The target is a BlaI/MecI/CopY family transcriptional regulator from Mucilaginibacter.

Target sequence: MTLSDEEFREEYKPLHIPSHFDPQDTQQNKAIYALAQIREGTADSVLKELETLQPGIVNEQVTALVKTTLVSLYNKGLIKGEEHNGQMHYNLSKITEANDGSTRH

Starting minibinder sequence: SRAAKERLLRLAERYLKGGATKAQLRELLEIFKAIPSPREQIAEHIRSHAERVASRPNPSQADIELAVEVMLRLVENQ

Structure prediction before any mutation:
């Protein structure tokens, strides 16, 4: 499948991390914000952070969306991941540092 | 191979610092093609885009740098 230039730019644009938690934001942006707060963790760790940020938010639909969001970001290289004991451990801070360093390395 | 990965990582970081050129994008693209990827569909998106940008007479600097950055990101995460 070939993406147009515009589609490629949109699909592979740098990760946007919201500056604050907004209860009315998209669930995808909430998941990204939650991962940024913990810096590293599994999908379950992100879900626990989301519950702290917005009590009552976690349900079956949000759980599936968080898992899908994290896998998609990992597959695009926007977050790092390592498999431990059959589970993915995602790490945002390493990718953020690499992106900042790419203009200076 | 491990050697190709290390070469791509080193060169891509260096070229981005100096403002990557079309010729440097072509060099990196050839190295990228030699690196096996478990995420072939994503690698195909990156290769296709890089091929188009490298084939333009006057590609934008932003497109050159995005092409290099996404190759770097994918390889770093393997």
């Amino acid at each position: 499948m070939t993406l147009s230039d515009e589609e490629f730019r949109e699909e592979y644009k740098p990760l946007h991390i919201p500056s604050h938690f907004d209860p009315q934001d998209t669930q995808q942006n909430k998941a990204i914000y939650a991962l940024a707060q913990i810096r590293e963790g599994t999908a379950d760790s992100v879900l626990k952070e989301l519950e702290t940020l917005q009590p009552g938010i976690v349900n079956e639909q949000v759980t599936a969306l968080v898992k899908t969001t994290l896998v998609s970001l990992y597959n695009k290289g926007l977050i790092k991941g390592e498999e431990h004991n059959g589970q993915m451990h995602y790490n945002l801070s390493k990718i953020t540092e690499a992106n900042d360093g790419s203009t200076r390395h | 191979s491990r050697a190709a990965k290390e070469r791509l990582l080193r060169l891509a970081e260096r070229y981005l610092k100096g403002g990557a050129t079309k010729a440097q994008l072509r060099e990196l693209l050839e190295i990228f093609k030699a690196i096996p990827s478990p995420r072939e569909q994503i690698a195909e998106h990156i290769r296709s885009h890089a091929e188009r940008v490298a084939s333009r007479p006057n590609p934008s600097q932003a497109d050159i740098e995005l092409a290099v950055e996404v190759m770097l990101r994918l390889v770093e995460n393997q």

All structures and outcomes here are computed predictions, and none has been tested by experiment.

## Candidate 1

Predicted binding strength for the binder's Arg39→Phe/His49→Phe variant seems higher than for the starting design. In helix 3, Phe49 keeps the histidine's contact with target Phe8 and also reaches target Asp5. Loop residue 39 gives up its packing and backbone hydrogen bond with target Tyr74. Better aromatic packing at 49 may outweigh that loss, though neither substitution is isolated. Both carry forward in the current lead.

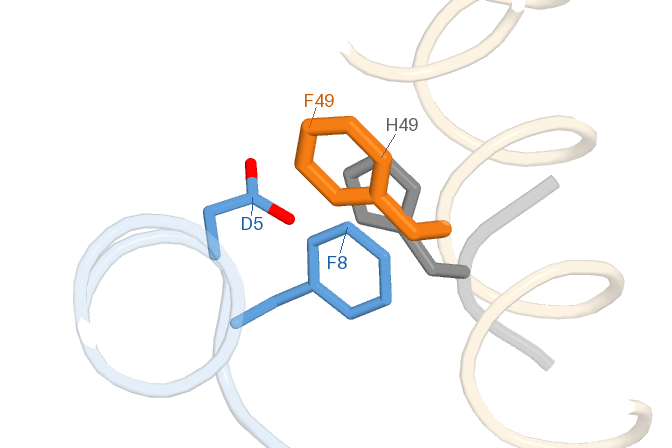
His49→Phe beside target Asp5 and Phe8, with the old side chain gray, the new one orange and target residues blue. Each close-up shows one of several predicted models, with close polar atoms joined by dashes; the discussion ignores those that don't recur across predictions.

## Candidate 2

If Gln41→Trp/Arg73→Tyr were made, predicted binding would be severely compromised. In the current lead, Gln41 in helix 3 hydrogen-bonds to the backbone of target Met1, while Arg73 in helix 4 bonds to the backbone of target Tyr12 and rests on target Gly77 and Leu78. The variant cannot be placed reliably. Bulky rings may suit these polar roles poorly, but either substitution could be responsible.

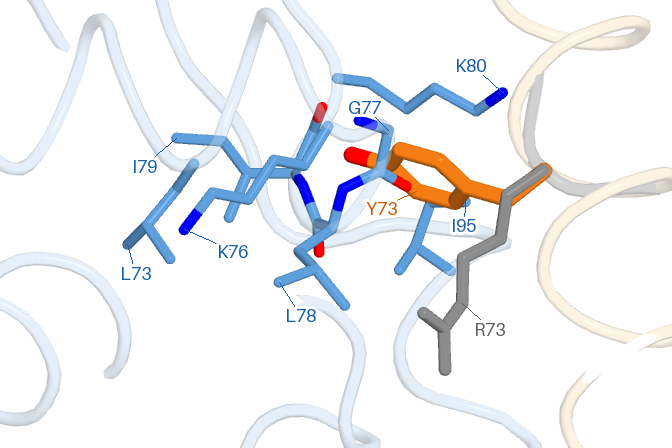
Arg73→Tyr laid onto the earlier pose, near target Gly77, Leu78 and Ile79.

## Candidate 3

For Ile42→Leu/Arg73→Asn, the computed binding verdict is unfavorable. In helix 3, Leu42 retains target Tyr12 and Lys76 but loses Asn75. The shorter Asn73 leaves target Tyr12, Gly77 and Leu78 and touches Lys94 instead. A new hydrogen bond from binder Asn77 to the backbone of target Ile79 apparently does not compensate.

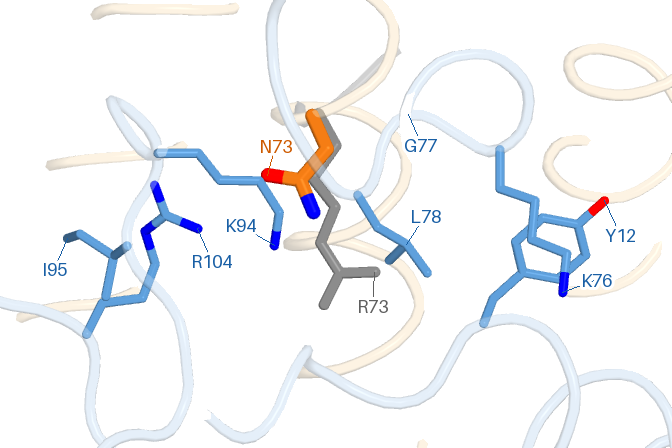
Arg73→Asn among target Tyr12, Gly77, Leu78 and Lys94.

## Candidate 4

With Val70→Ser, the design is predicted to rank far above the current lead as a binder. Val70 in helix 4 sits against target Phe8 and Tyr12, whereas serine only grazes them. Meanwhile, binder Ile46 and Leu66 gain contact with target Tyr12, and binder Asn77 with target Gly77. The smaller side chain may let its neighbors settle closer to the target. Ser70 carries forward.

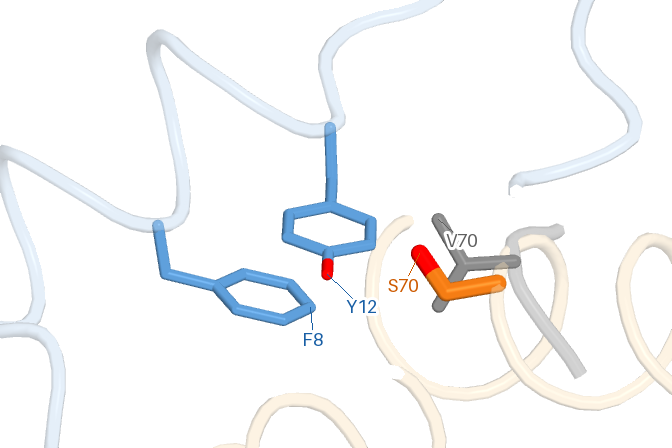
Val70→Ser next to target Phe8 and Tyr12.

## Candidate 5

Modelled binding strength for the Leu66→Phe/Glu76→Leu variant seems lower than for the current lead. Both positions lie in helix 4. Phe66 keeps target Phe8, Arg9 and Tyr12 and adds Lys13, but Leu76 cannot form the glutamate's salt bridge with target Lys80. Binder Asp63 also comes near the like-charged target Asp5. Either electrostatic change could contribute.

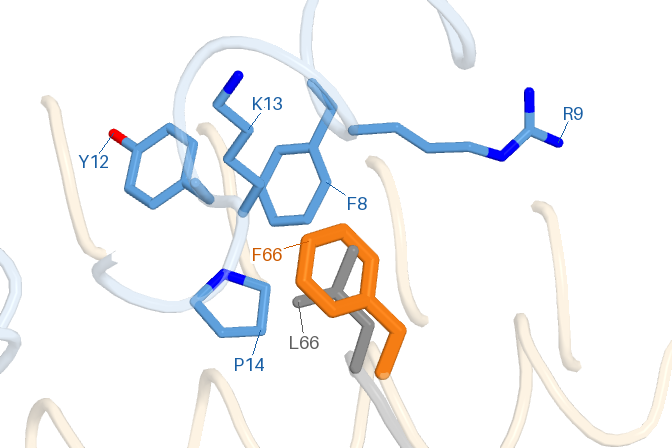
Leu66→Phe with target Phe8, Arg9, Tyr12 and Lys13.

## Candidate 6

Making Phe49→Arg would be expected to compromise binding badly. Phe49 lies against target Asp5 and Phe8, and with arginine no dependable binding arrangement emerges. Although arginine could in principle pair with the aspartate, the result suggests that a ring against target Phe8 matters more here.

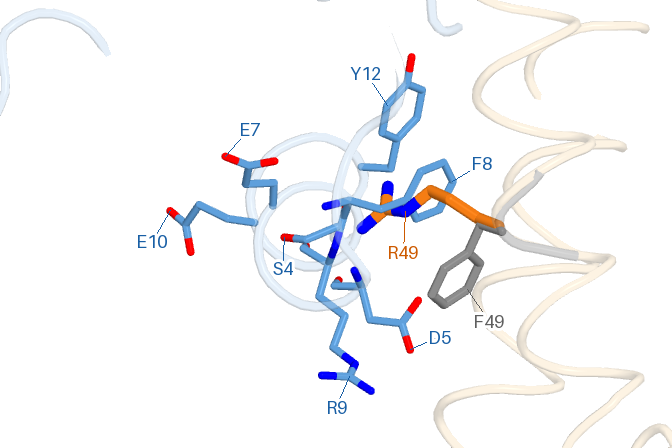
Phe49→Arg superimposed on the earlier pose, near target Asp5, Phe8 and Arg9.

## Candidate 7

Looking at Asp63→Tyr, the predicted binding verdict is strongly unfavorable. Asp63 in helix 4 forms a salt bridge with target Arg9, which a neutral tyrosine cannot reproduce. The variant's position on the target is uncertain, so lost charge pairing is a plausible cause, with added bulk another.

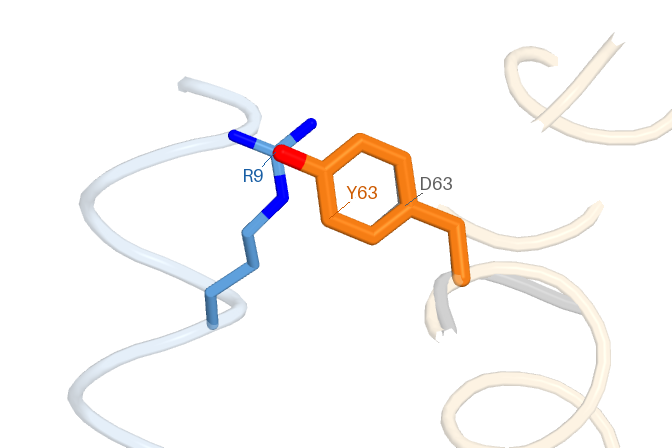
Asp63→Tyr laid onto the earlier pose, beside target Arg9.

## Candidate 8

With Leu66→Phe alone, the binder likely ranks below the current lead in predicted affinity. The ring again adds target Lys13 to the leucine's contacts, and binder Asp63 again approaches target Asp5. Binder Asn77 also loses target Gly77. The larger residue may disturb the seating of helix 4, and it could account for candidate 5 without any cost from position 76.

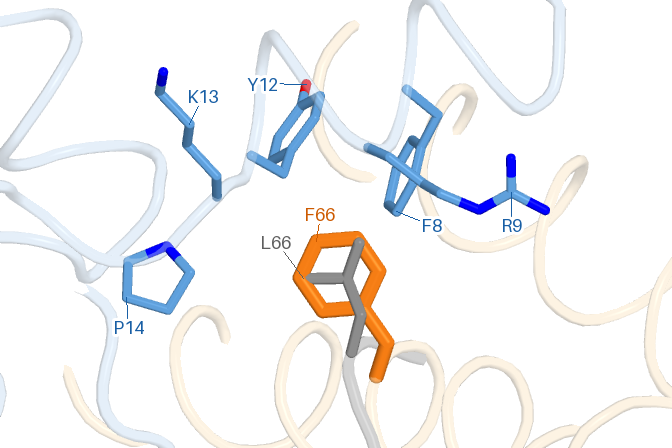
Leu66→Phe amid target Phe8, Arg9, Tyr12, Lys13 and Pro14.

## Candidate 9

Computed binding strength for the His45→Leu variant seems far lower than for the current lead. His45 in helix 3 nestles against target Leu3, Phe8 and Tyr12, and hydrogen-bonds to that tyrosine and to the backbone of target Met1. Leucine offers neither a flat ring nor polar side-chain atoms, which may be why the variant finds no trustworthy placement.

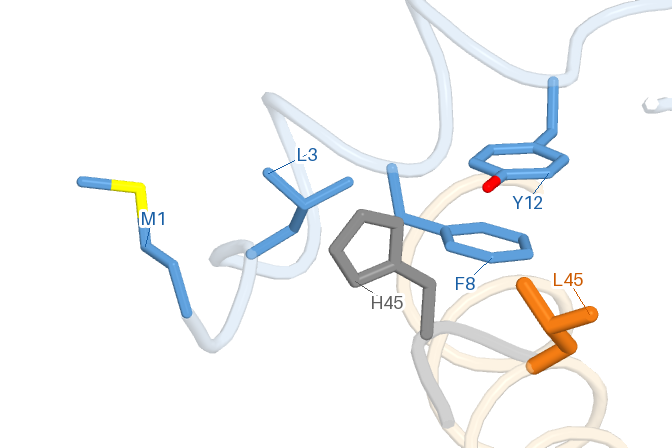
His45→Leu overlaid on the earlier pose, with target Met1, Leu3, Phe8 and Tyr12.

## Candidate 10

If Asp63→Ser/Glu76→Gly were made, modelled binding would probably suffer greatly. The salt bridges to target Arg9 and Lys80 disappear and the binder adopts a different pose, where Ser63 only brushes target Val71 and Gly76 has no lasting partner. The acidic residues may help orient helix 4, and glycine may also loosen it.

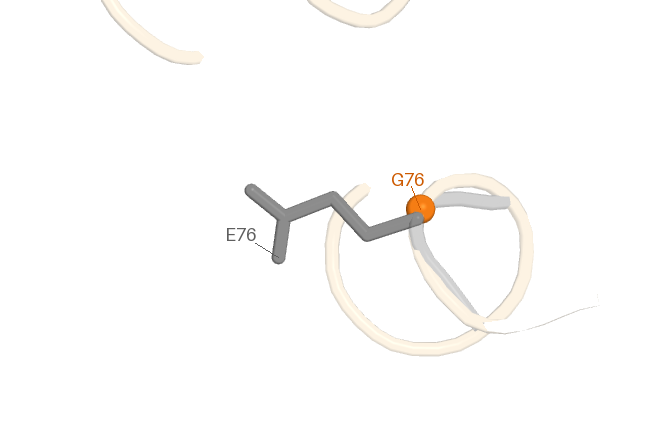
Glu76→Gly with the old binder laid onto the new pose and no target residue near enough to draw.

## Candidate 11

For Leu66→Ala, the expected effect on binding is strongly unfavorable. Leu66 fits against target Phe8, Arg9 and Tyr12, while the alanine variant yields no well-defined complex. Alanine is probably too short to fill that space. Together with the phenylalanine result, this suggests a preference for a medium-sized hydrophobic side chain.

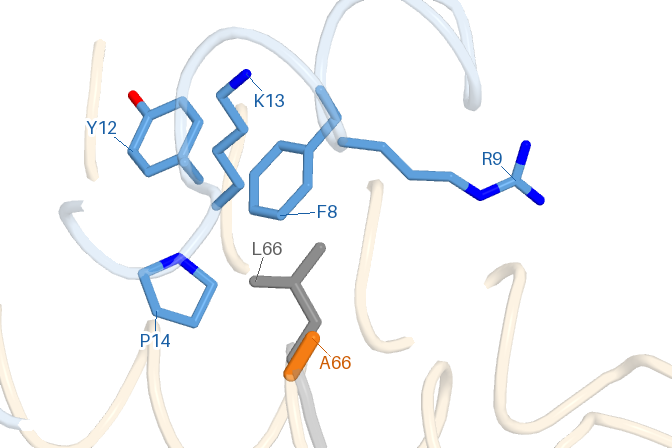
Leu66→Ala placed on the earlier pose, near target Phe8, Arg9 and Tyr12.

## Candidate 12

With Phe49→Trp, the design is predicted to rank alongside the current lead as a binder. Trp49 preserves packing with target Phe8 and replaces the packing against target Asp5 with a hydrogen bond. The site appears to accept a larger aromatic residue without benefiting from it, so Phe49 stays.

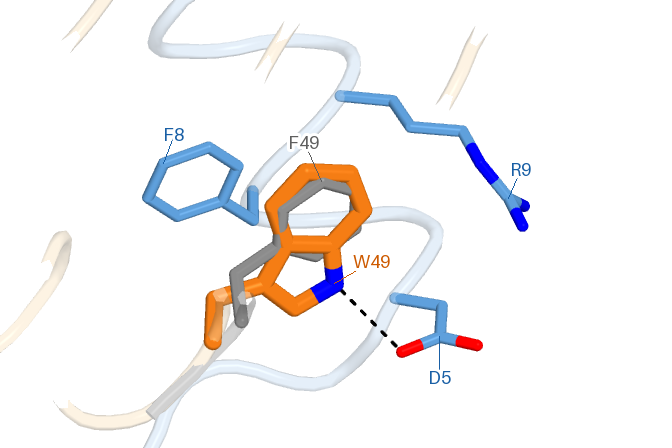
Phe49→Trp beside target Asp5, Phe8 and Arg9.

## Candidate 13

Predicted binding strength for the Leu66→Phe/Arg73→His variant is much lower than for the current lead. Phe66 adds target Lys13 as before. His73 keeps target Gly77 but loses Leu78, while binder Asn77 gains a backbone hydrogen bond with target Tyr74. Because Leu66→Phe alone costs less, shortening residue 73 probably adds to the penalty in this pairing.

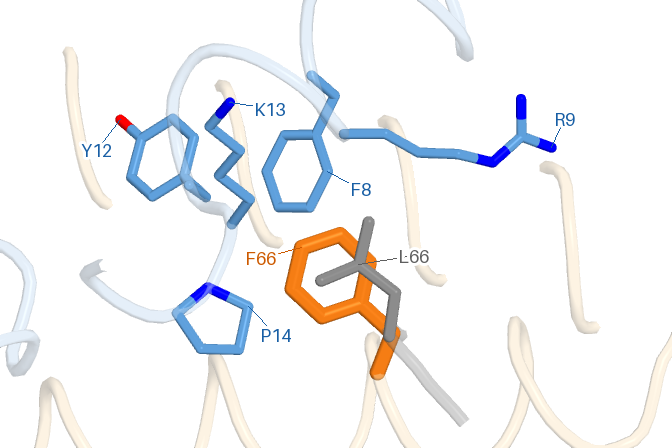
Leu66→Phe facing target Phe8, Arg9, Tyr12 and Lys13.

## Candidate 14

Were His45→Phe made, computed binding would be heavily compromised. Phe45 touches target Thr2, Leu3 and Phe8, but loses target Tyr12 and the histidine's hydrogen bonds. The binder shifts, and its Ile42 parts from target Lys76. A ring alone seems insufficient, pointing to a role for the histidine's nitrogens.

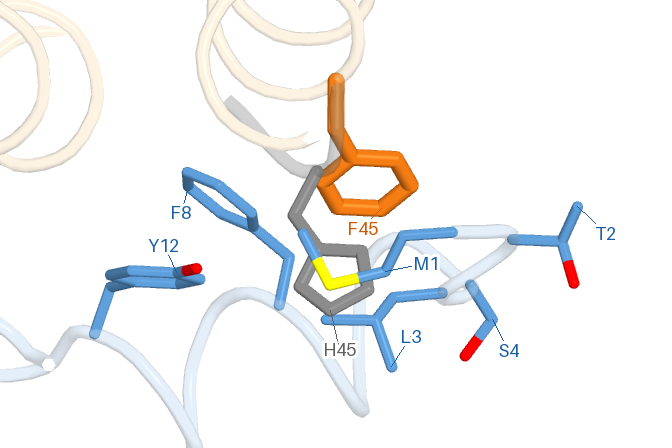
His45→Phe among target Thr2, Leu3, Phe8 and Tyr12.

## Candidate 15

Looking at Ile42→Leu alone, the modelled binding verdict is unfavorable. Leu42 retains target Asn75 and Lys76 but loses Tyr12, and binder Asn77 separates from target Gly77. In candidate 3, leucine loses target Asn75 instead, so its branching may make it hard to reach the tyrosine and asparagine together.

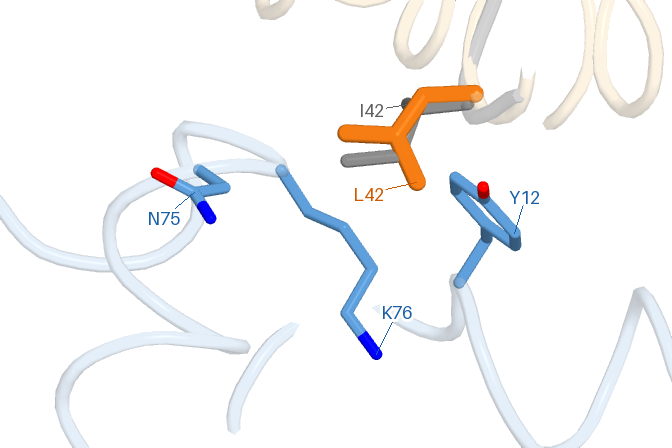
Ile42→Leu with target Tyr12, Asn75 and Lys76.

## Candidate 16

With Phe49→His/Asp63→Leu, expected binding ranks far below that of the current lead. The substitutions remove the phenyl ring lying against target Asp5 and Phe8 and the charge that pairs with target Arg9. No reliable complex is available to inspect. The result agrees with earlier candidates at both positions, but cannot be divided between them.

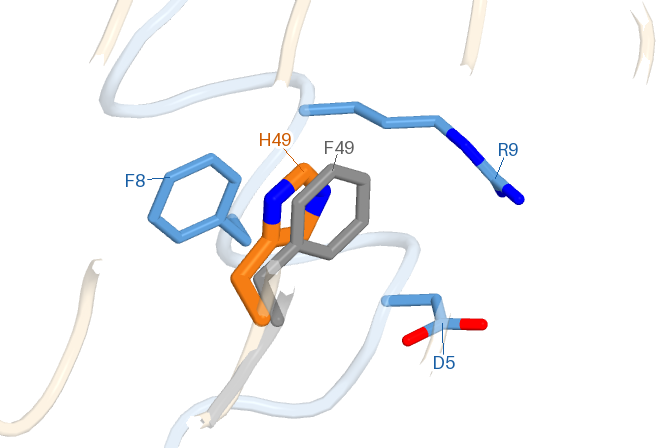
Phe49→His laid onto the earlier pose, near target Asp5, Phe8 and Arg9.

## Candidate 17

Binding strength for the His45→Met variant is predicted to be far lower than for the current lead. The way this variant docks is unresolved. Methionine is flexible and hydrophobic, but presumably cannot replace the histidine's combination of ring packing and hydrogen bonding around target Tyr12.

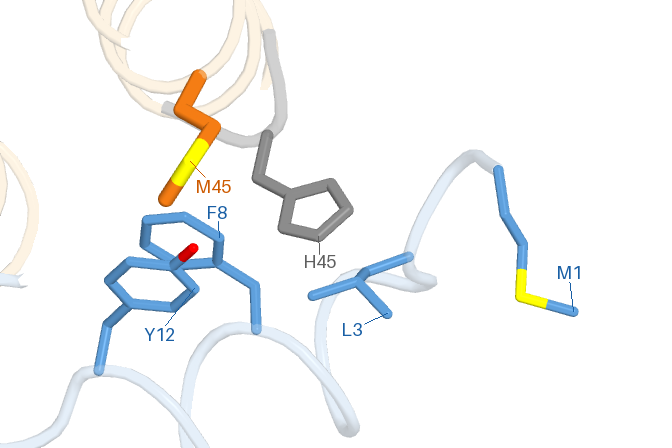
His45→Met superimposed on the earlier pose, with target Met1, Leu3, Phe8 and Tyr12.

## Candidate 18

If Gln41→His/Ile42→Ser were made, predicted binding would be improved. Residue 41 goes from a glancing contact with target Met1 to no persistent contact. Ser42 loses target Lys76 but still touches target Tyr12, and now hydrogen-bonds to it and to the backbone of target Asn75.

Binder Phe39, Leu74 and Glu76 gain packing with target Tyr74, Lys76 and Lys80, respectively, while binder Arg73 loses target Leu78 and binder Asn77 loses target Gly77. The serine's hydrogen bonds are a plausible explanation, although its effect is not separated from that of His41. Both substitutions carry forward.

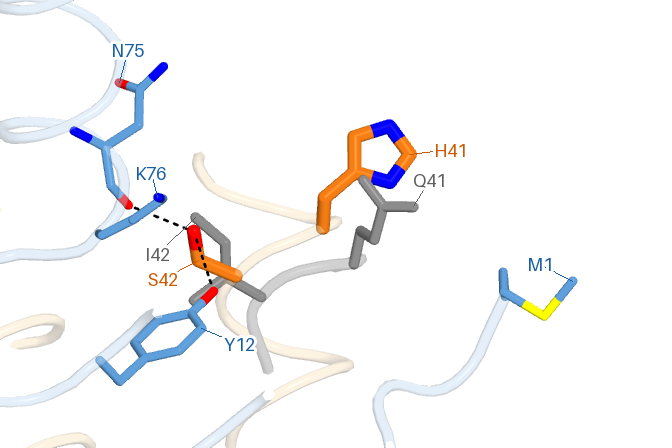
Gln41→His/Ile42→Ser near target Met1, Tyr12, Asn75 and Lys76.

## Candidate 19

For His45→Trp/Arg52→Lys, the computed binding verdict is unfavorable. Trp45 contacts target Leu3 and Tyr12 and bonds to the backbone of target Met1, but loses target Phe8 and the hydrogen bond to the tyrosine. Lys52 in helix 3 keeps the salt bridge with target Asp5, but not the arginine's bond to the backbone of target Leu3.

Elsewhere, binder Glu76 loses its salt bridge with target Lys80, and binder Asp63 nears target Asp5. New contacts from binder Leu72 to target Ile95 and from binder Arg73 to the target Tyr12 backbone apparently fall short of offsetting these changes.

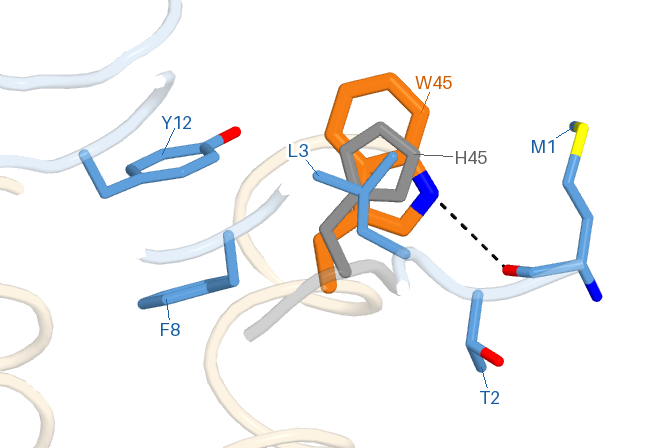
His45→Trp among target Met1, Leu3, Phe8 and Tyr12.

## What the predictions favor

Candidate 18 is the best design overall, with predicted binding far above that of the start. It carries Arg39→Phe/Gln41→His/Ile42→Ser/His49→Phe/Val70→Ser, and its interface is modelled with confidence.

Final sequence: SRAAKERLLRLAERYLKGGATKAQLRELLEIFKAIPSPFEHSAEHIRSFAERVASRPNPSQADIELAVESMLRLVENQ

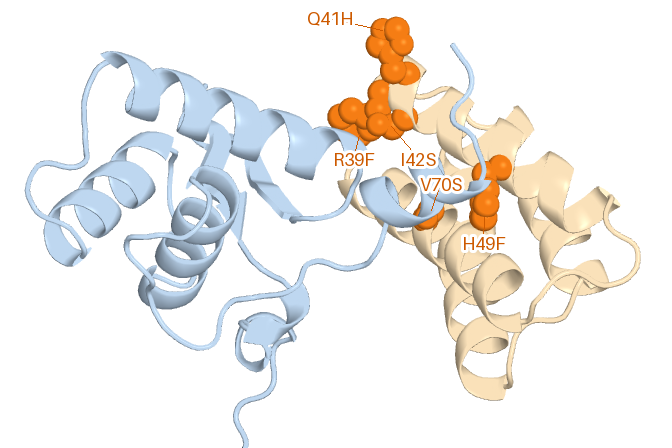
The whole final complex, with the target pale blue, the binder pale orange and side chains that differ from the start as orange spheres.

The predictions favor a binder closely fitted around target Phe8 and Tyr12. Binder His45 supplies both ring packing and hydrogen bonding, and every variant replacing it ranks lower. Binder Ile46 lies against both target rings, position 49 favors phenylalanine or tryptophan, and position 66 favors leucine over alanine or phenylalanine. Small residues also have a place: serine is preferred to valine at 70, and Ser42, tested only with His41, links target Tyr12 to the target Asn75 backbone.

Around this core, the favored design pairs opposite charges: binder Arg52 and Arg56 with target Asp5, binder Asp63 with target Arg9, and binder Glu76 with target Lys80. Of these, only Asp63 is tested on its own. Binder Phe39, Arg73, Leu74 and Asn77 extend the interface along the target stretch from Tyr74 to Lys80.

The predictions argue against removing the binder's acid at 63, placing arginine at 49 or leucine at 42, and, less certainly, replacing Arg73. They also caution against adding bulk merely to touch more of the target, since a larger side chain can gain contacts while predicted binding falls.